Mutating a nanobody against a nucleotidyl transferase domain protein

The target is a polymerase nucleotidyl transferase domain-containing protein from Alphaproteobacteria.

Target sequence: MAETATSDLLEKVLDTLRRSQSDLRREGIVHAAVFGSVARRQERPDSDIDLLVDVDQQASTIDLLDIIRLERLLSRELGRPVELTVRDRLKPAFRAGVEREAVRAY

Starting nanobody, numbered sequentially along the chain: DVQLQASGGGSVQAGGSLRLSCVASQNILSMTEMGWYRQVPGSQRERVALIHGGKLEYAGSVEGRFTISRDNAKNSIYLQMNNLKPEDSAVYYCRAVLRFAYWGQGTQVTVSS

In silico complex, binder last:
Amino acid sequence: MAETATSDLLEKVLDTLRRSQSDLRREGIVHAAVFGSVARRQERPDSDIDLLVDVDQQASTIDLLDIIRLERLLSRELGRPVELTVRDRLKPAFRAGVEREAVRAY
Amino acid sequence: DVQLQASGGGSVQAGGSLRLSCVASQNILSMTEMGWYRQVPGSQRERVALIHGGKLEYAGSVEGRFTISRDNAKNSIYLQMNNLKPEDSAVYYCRAVLRFAYWGQGTQVTVSS
Repeated sequence: MAETATSDLLEKVLDTLRRSQSDLRREGIVHAAVFGSVARRQERPDSDIDLLVDVDQQASTIDLLDIIRLERLLSRELGRPVELTVRDRLKPAFRAGVEREAVRAY
Repeated sequence: DVQLQASGGGSVQAGGSLRLSCVASQNILSMTEMGWYRQVPGSQRERVALIHGGKLEYAGSVEGRFTISRDNAKNSIYLQMNNLKPEDSAVYYCRAVLRFAYWGQGTQVTVSS
């Protein structure tokens, strides 16, 4: 059963992340996933896109300026605000919920 | 794709000087950021010097001793390292940002006491 590719936002975001995987890995982002309302397919037209990422702590120099740059770049590609959340910087109370709903791009 | 080729590493005695060079495969005027980083095995890579938006920034540990510069005609950036100390020993990497960040290969700097 093949259906024409839906233009839903979750699949668009996953596709964008997968196409950018080599570039994002060069930045030190070794895994990327979608969470929040987009992952639940409950987004409103003005919802942000929430991304959960893992960074390579040994080789990564990713800092706040890099995060802002990547958010702006991805926001332009996706047509709405993107928020990058680094997994290890989530408070433990939130981590389990975010991980439970996350949909991995890579 | 941006390719960066770093060179100029080597061994020096404390108090000595070295100059690192990094040649970019694309026009460095198009880069939003260029800089130098260093890493000691087992530690995180740290920012040493940065050119961003026309401004120069340095890590506190190297300020006054290191100078980042660029030569647009040679499509290169440099790191002049003066009054080197043993704690400056590391692998040094250049980095450039066009849309995404790109890294050069490391060049080893070893400063003996």

Every structure and every effect on binding described here comes from computation, with no experiment behind it.

Step 1 makes L50F+F100Y, and the pair is predicted to strengthen binding. In the binder's CDR3 loop, Phe100 lies against target Asp23, Glu27, Leu70 and Leu73. Tyr100 keeps these neighbours and, in this model, also reaches Leu24. A ring with a polar tip plausibly suits a patch that mixes leucines with acids. Position 50 in CDR2 has no steady contact before or after, but its effect cannot be separated out. This variant becomes the incumbent, the best design so far.

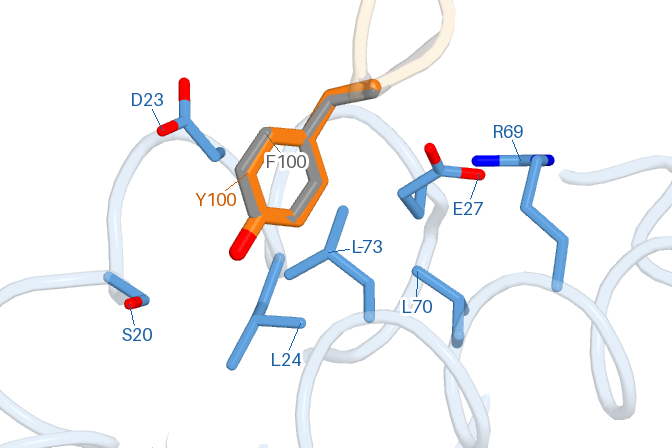
F100Y beside target Asp23, Leu24, Glu27, Leu70 and Leu73, with the old side chain gray, the new one orange and target residues blue. The close-ups each come from a single predicted structure, whose polar contacts are dashed; a bond that most other predictions lack is treated as absent in the text.

Step 2 is E33Q in CDR1, which is predicted to stabilize the complex. Binder Glu33 holds a negative charge close to target Asp66, whereas the similarly sized, neutral Gln33 only brushes Leu65 and Asp66. Relief of repulsion is the likely reason. Elsewhere, binder Arg95 gains a salt bridge to target Glu27, and the backbones of binder Arg45 and target Gln58 form a hydrogen bond. The mutation is kept.

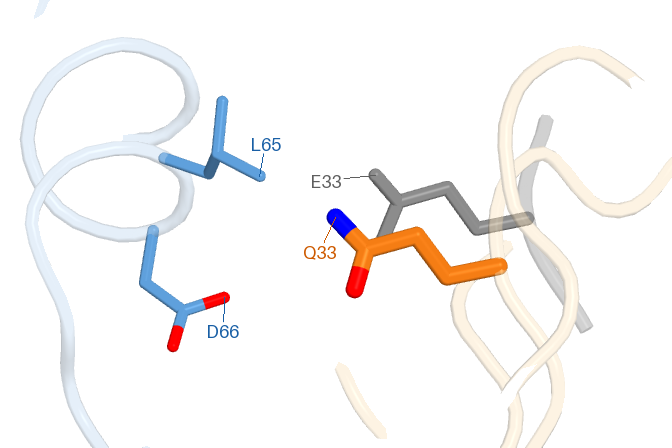
E33Q with target Leu65 and Asp66.

Step 3 combines Q33R+R95K+R99Q+Y100N, and the variant is predicted to bind far worse. It cannot be placed reliably on the target, so only the old contacts offer clues. The mutations alter binder Arg95, which pairs with target Glu27 and Asp66, and Arg99, which rests on target Leu73. They also remove the Tyr100 ring and add a charge at position 33. Any of these could matter, and the incumbent stays.

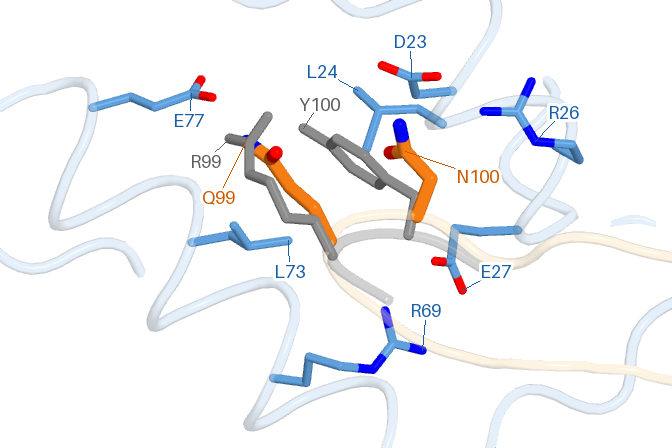
Y100N and R99Q laid onto the earlier design's pose, near target Asp23, Glu27, Arg69 and Leu73.

In step 4, L29S+H52Y is predicted to strengthen binding. His52 in CDR2 has no lasting contact, while the larger Tyr52 lies against target Leu65. Covering that hydrophobic side chain is a reasonable explanation, although position 29 in CDR1, which has no steady contact in either form, could act indirectly. Both mutations carry forward, despite the loss of the salt bridge between binder Arg95 and target Glu27.

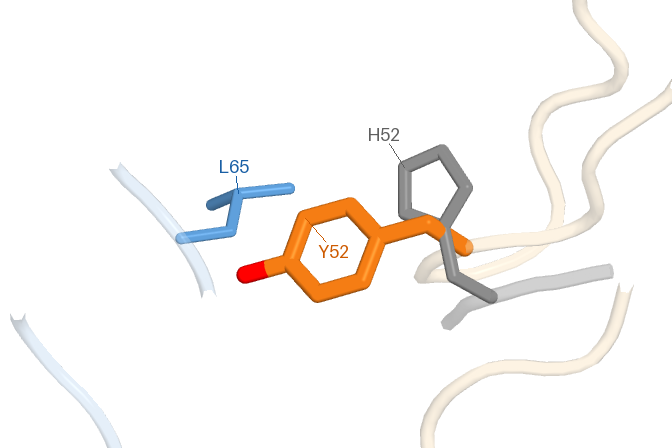
H52Y with target Leu65.

Step 5 tries A101G+Y102F in CDR3 and is predicted to weaken binding. Gly101 retains the backbone hydrogen bond to target Glu27, and Phe102 still leans on target Arg26. Contacts even appear elsewhere: binder Arg95, Tyr100 and Trp103 engage target Glu27, Leu24 and the Arg26 backbone, respectively. The contacts therefore do not explain the loss, though glycine may loosen the loop. Neither mutation is kept.

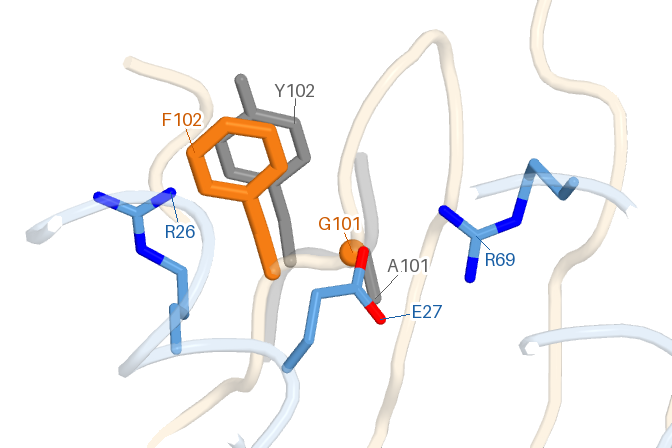
A101G and Y102F with target Arg26, Glu27 and Arg69.

Step 6, R99F+A101I, is predicted to destabilize the complex severely, and no dependable binding arrangement emerges. In the incumbent, the backbones of Arg99 and Ala101 hydrogen-bond to target Arg69 and Glu27. Such bonds depend on loop shape, which bulky hydrophobic side chains might disturb in these charged surroundings. The incumbent is unchanged.

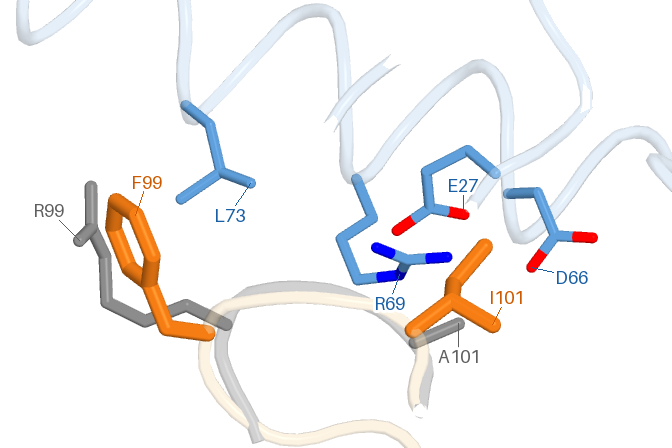
A101I and R99F superimposed on the earlier design's pose, with target Glu27, Asp66, Arg69 and Leu73.

With Q33H+R99Q in step 7, the nanobody is predicted to bind much worse. His33 loses the glancing contact that Gln33 makes with target Leu65, Asp66 and Arg69. Gln99, like the arginine, bonds through its backbone to target Arg69 and touches Leu73, and binder Tyr100 picks up target Leu24. These small differences hardly account for so large a drop. The pair is discarded.

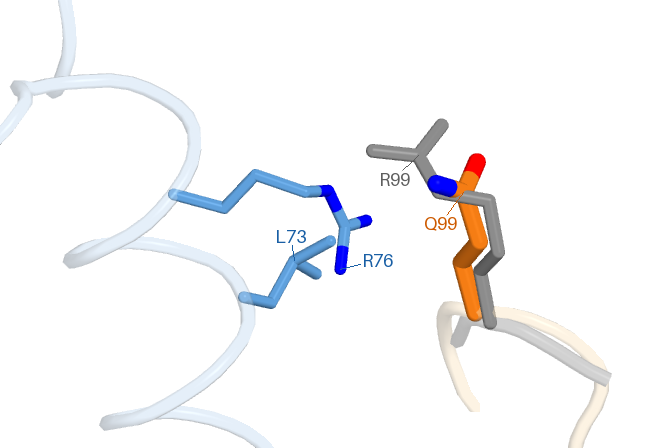
R99Q with target Leu73 and Arg76.

Step 8 introduces T32S+M34L+G53A+A101T, which is predicted to stabilize the complex. Binder Ala101 offers only a backbone hydrogen bond to target Glu27. Thr101 keeps it, adds a backbone bond to target Arg26, and hydrogen-bonds to Glu27 and Arg69. A small side chain whose hydroxyl can both donate and accept seems well suited between an acid and a base. Positions 32 and 34 in CDR1 and 53 in CDR2 make no steady contacts but may shape the loops, so threonine cannot take sole credit. All four mutations enter the incumbent.

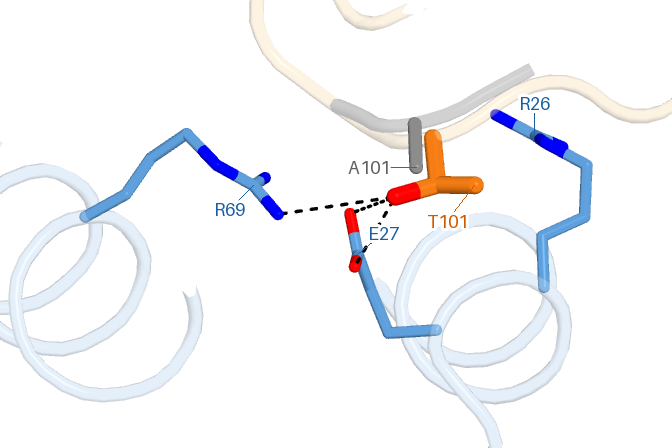
A101T with target Arg26, Glu27 and Arg69.

In step 9, Y52E+R99Q is predicted to weaken binding. Binder Glu52 gives up the tyrosine's contact with target Leu65, as one might expect of a charged group facing a leucine. Gln99 again preserves the contacts with target Arg69 and Leu73. The lost ring is the visible difference, but R99Q also appears in steps 3 and 7 and may have its own cost. The incumbent stands.

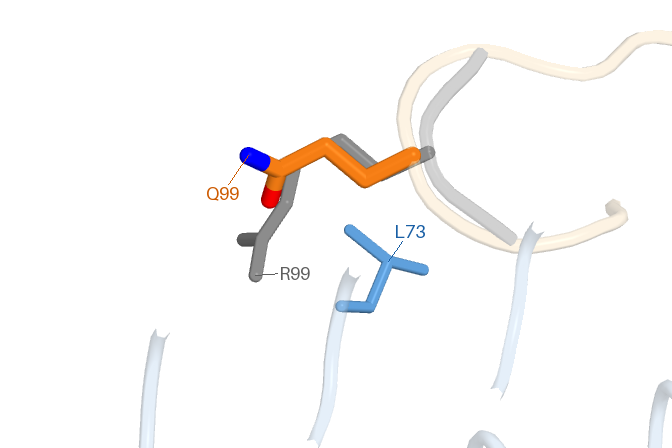
R99Q with target Leu73.

Step 10 makes Y52H+Y100N, and this variant is predicted to bind far worse, with no trustworthy placement. Binder position 52 returns to the histidine that earlier failed to engage target Leu65. Asn100 is probably too small and polar to replace a ring spanning target Asp23, Glu27, Leu70 and Leu73. Both tyrosines stay in the incumbent.

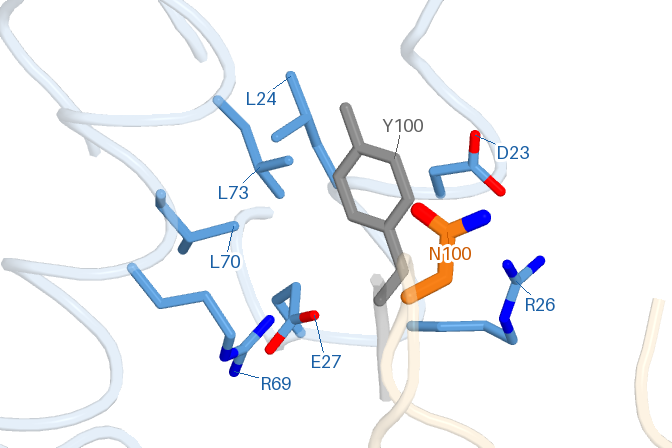
Y100N laid onto the earlier design's pose, among target Asp23, Glu27, Leu70 and Leu73.

Step 11, Q33L+R95K+V97K+Y102W, is predicted to destabilize the complex greatly. The new contacts are unknown because the model settles on no clear orientation. Binder Val97 sits against target Arg69, with binder Arg95 already nearby, so a lysine at 97 may crowd positive charges together. The other mutations put at risk the incumbent's contacts with target Leu65, Asp66 and Arg26. None is carried forward.

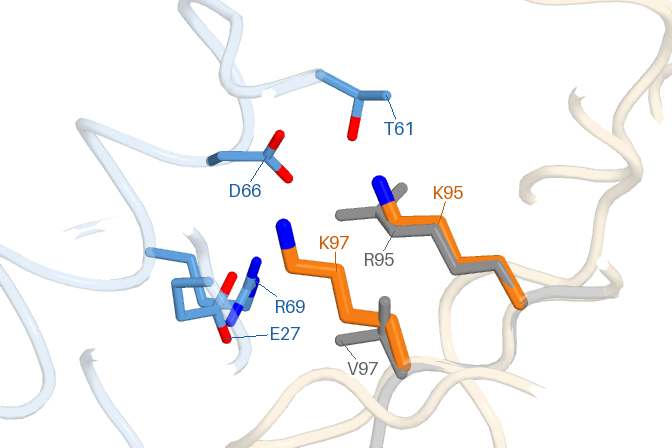
R95K and V97K superimposed on the earlier design's pose, with target Glu27, Thr61, Asp66 and Arg69.

Step 12 tests Q33N+Y102N, which is predicted to weaken binding sharply and leaves the binding geometry uncertain. Binder Tyr102 both lies along target Arg26 and hydrogen-bonds to it. Asparagine can form hydrogen bonds but lacks the ring's reach and flat surface, and at position 33 it shortens a side chain that only just meets the target. Either loss could contribute, and the incumbent remains.

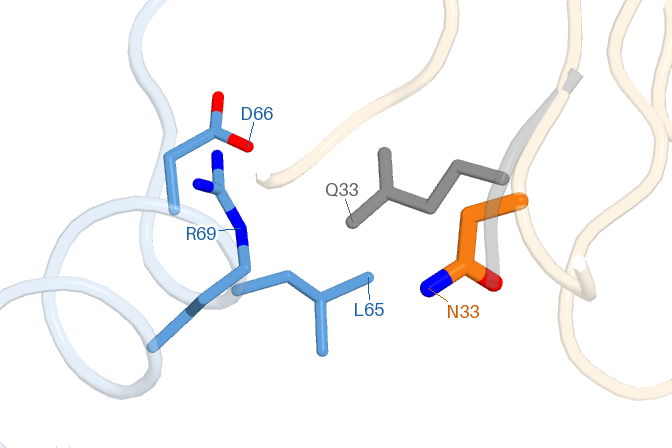
Q33N laid onto the earlier design's pose, near target Leu65, Asp66 and Arg69.

After V97A+Y100K in step 13, the design is predicted to bind much worse and has no reliable docked position. Alanine trims the binder side chain that meets target Arg69. Lysine might seem a match for target Asp23 and Glu27, but it presumably covers Leu70 and Leu73 less well than a ring. The two effects cannot be separated, and both mutations are dropped.

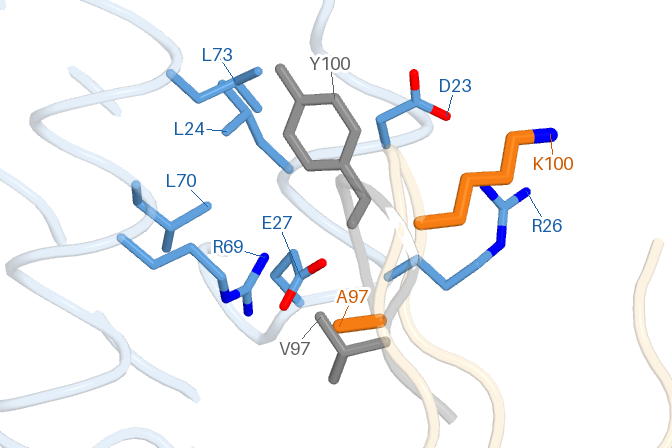
Y100K and V97A with target Asp23, Glu27, Arg69, Leu70 and Leu73.

Step 14 pairs F50V+Y102K and is predicted to destabilize the complex strongly. By now binder Phe50 touches target Leu65, a contact the smaller valine loses. Lys102 forms a salt bridge with target Asp23, but replaces the tyrosine's hold on target Arg26 with a nearby like charge. Binder Thr101 also loses its hydrogen bonds to target Arg26 and Arg69. The new salt bridge apparently cannot repay these losses, so the incumbent holds.

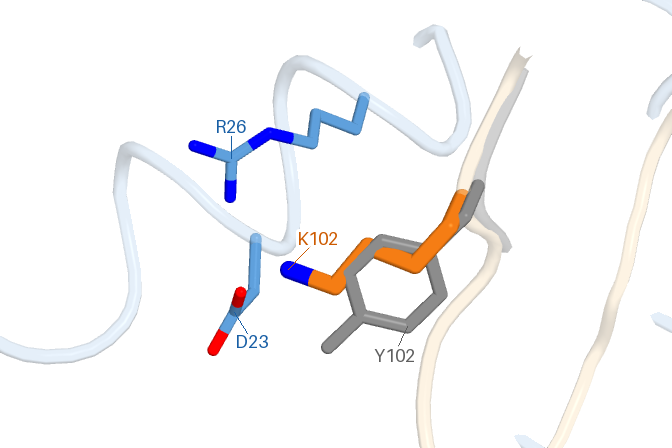
Y102K with target Asp23 and Arg26.

In step 15, F50V+R95N is predicted to weaken binding greatly, and no convincing complex is obtained. The binder again gives up a ring beside target Leu65, and neutral Asn95 cannot reproduce the arginine's salt bridge to target Asp66. Since F50V also appears in step 14, the drop cannot be assigned to position 95 alone. The variant is set aside.

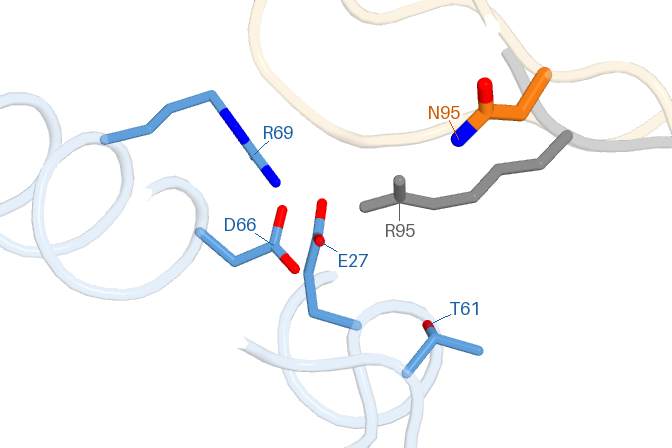
R95N superimposed on the earlier design's pose, with target Glu27, Thr61, Asp66 and Arg69.

Step 16 makes Y100W+T101A, which is predicted to leave binding about the same. Binder Trp100 keeps the tyrosine's neighbours, extends to target Ser20 and Leu24, and hydrogen-bonds to Asp23. Ala101 retains only the backbone bond to target Glu27, and binder Tyr102 loses its hydrogen bond to target Arg26. Gains and losses may cancel, though neither mutation is tested alone. The incumbent is retained.

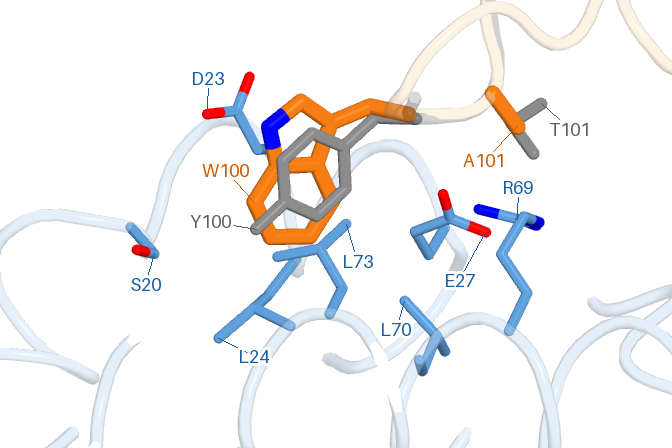
Y100W and T101A with target Ser20, Asp23, Leu24, Glu27 and Arg69.

The best design is the one from step 8, carrying L29S+T32S+E33Q+M34L+L50F+H52Y+G53A+F100Y+A101T. It is predicted to bind far better than the starting nanobody, with moderate confidence in the modelled interface.

Final sequence: DVQLQASGGGSVQAGGSLRLSCVASQNISSMSQLGWYRQVPGSQRERVAFIYAGKLEYAGSVEGRFTISRDNAKNSIYLQMNNLKPEDSAVYYCRAVLRYTYWGQGTQVTVSS

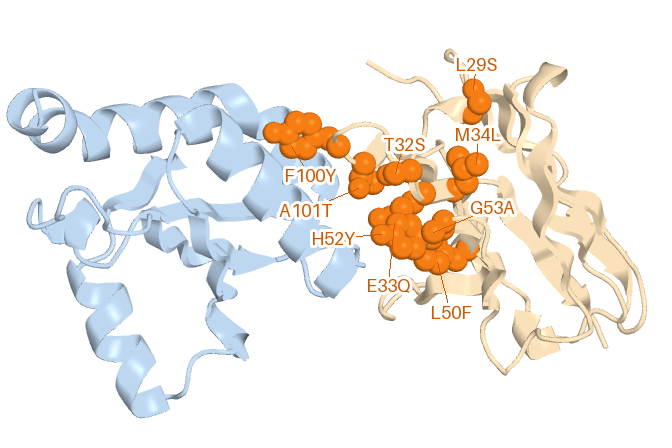
The whole final complex, with the target pale blue, the binder pale orange and side chains that differ from the start as orange spheres.

The predictions favor a binder whose CDR3 carries much of the interface. They point to an aromatic ring at position 100, tyrosine or perhaps tryptophan, over target Asp23, Glu27, Leu70 and Leu73. Beside it, they favor a small hydrogen-bonding threonine at 101 between target Glu27 and Arg69, and tyrosine at 102 against target Arg26. Binder Arg95, Val97 and Arg99 appear worth keeping opposite target Asp66, Arg69 and Leu73, respectively.

Outside CDR3, the models favor aromatic residues at 50 and 52 around target Leu65, and glutamine at 33 near target Asp66. Binder framework residues Tyr37, Gln39, Gln44, Arg45, Arg47 and Trp103 meet the target loop from Gln58 to Asp63, although no step tests them. The predictions argue against an acid at 33 or 52, lysine at 97 or 102 beside the target's arginines, and small or charged replacements for the interface rings. Only E33Q is tested alone, so the other preferences are inferences from mutations made together.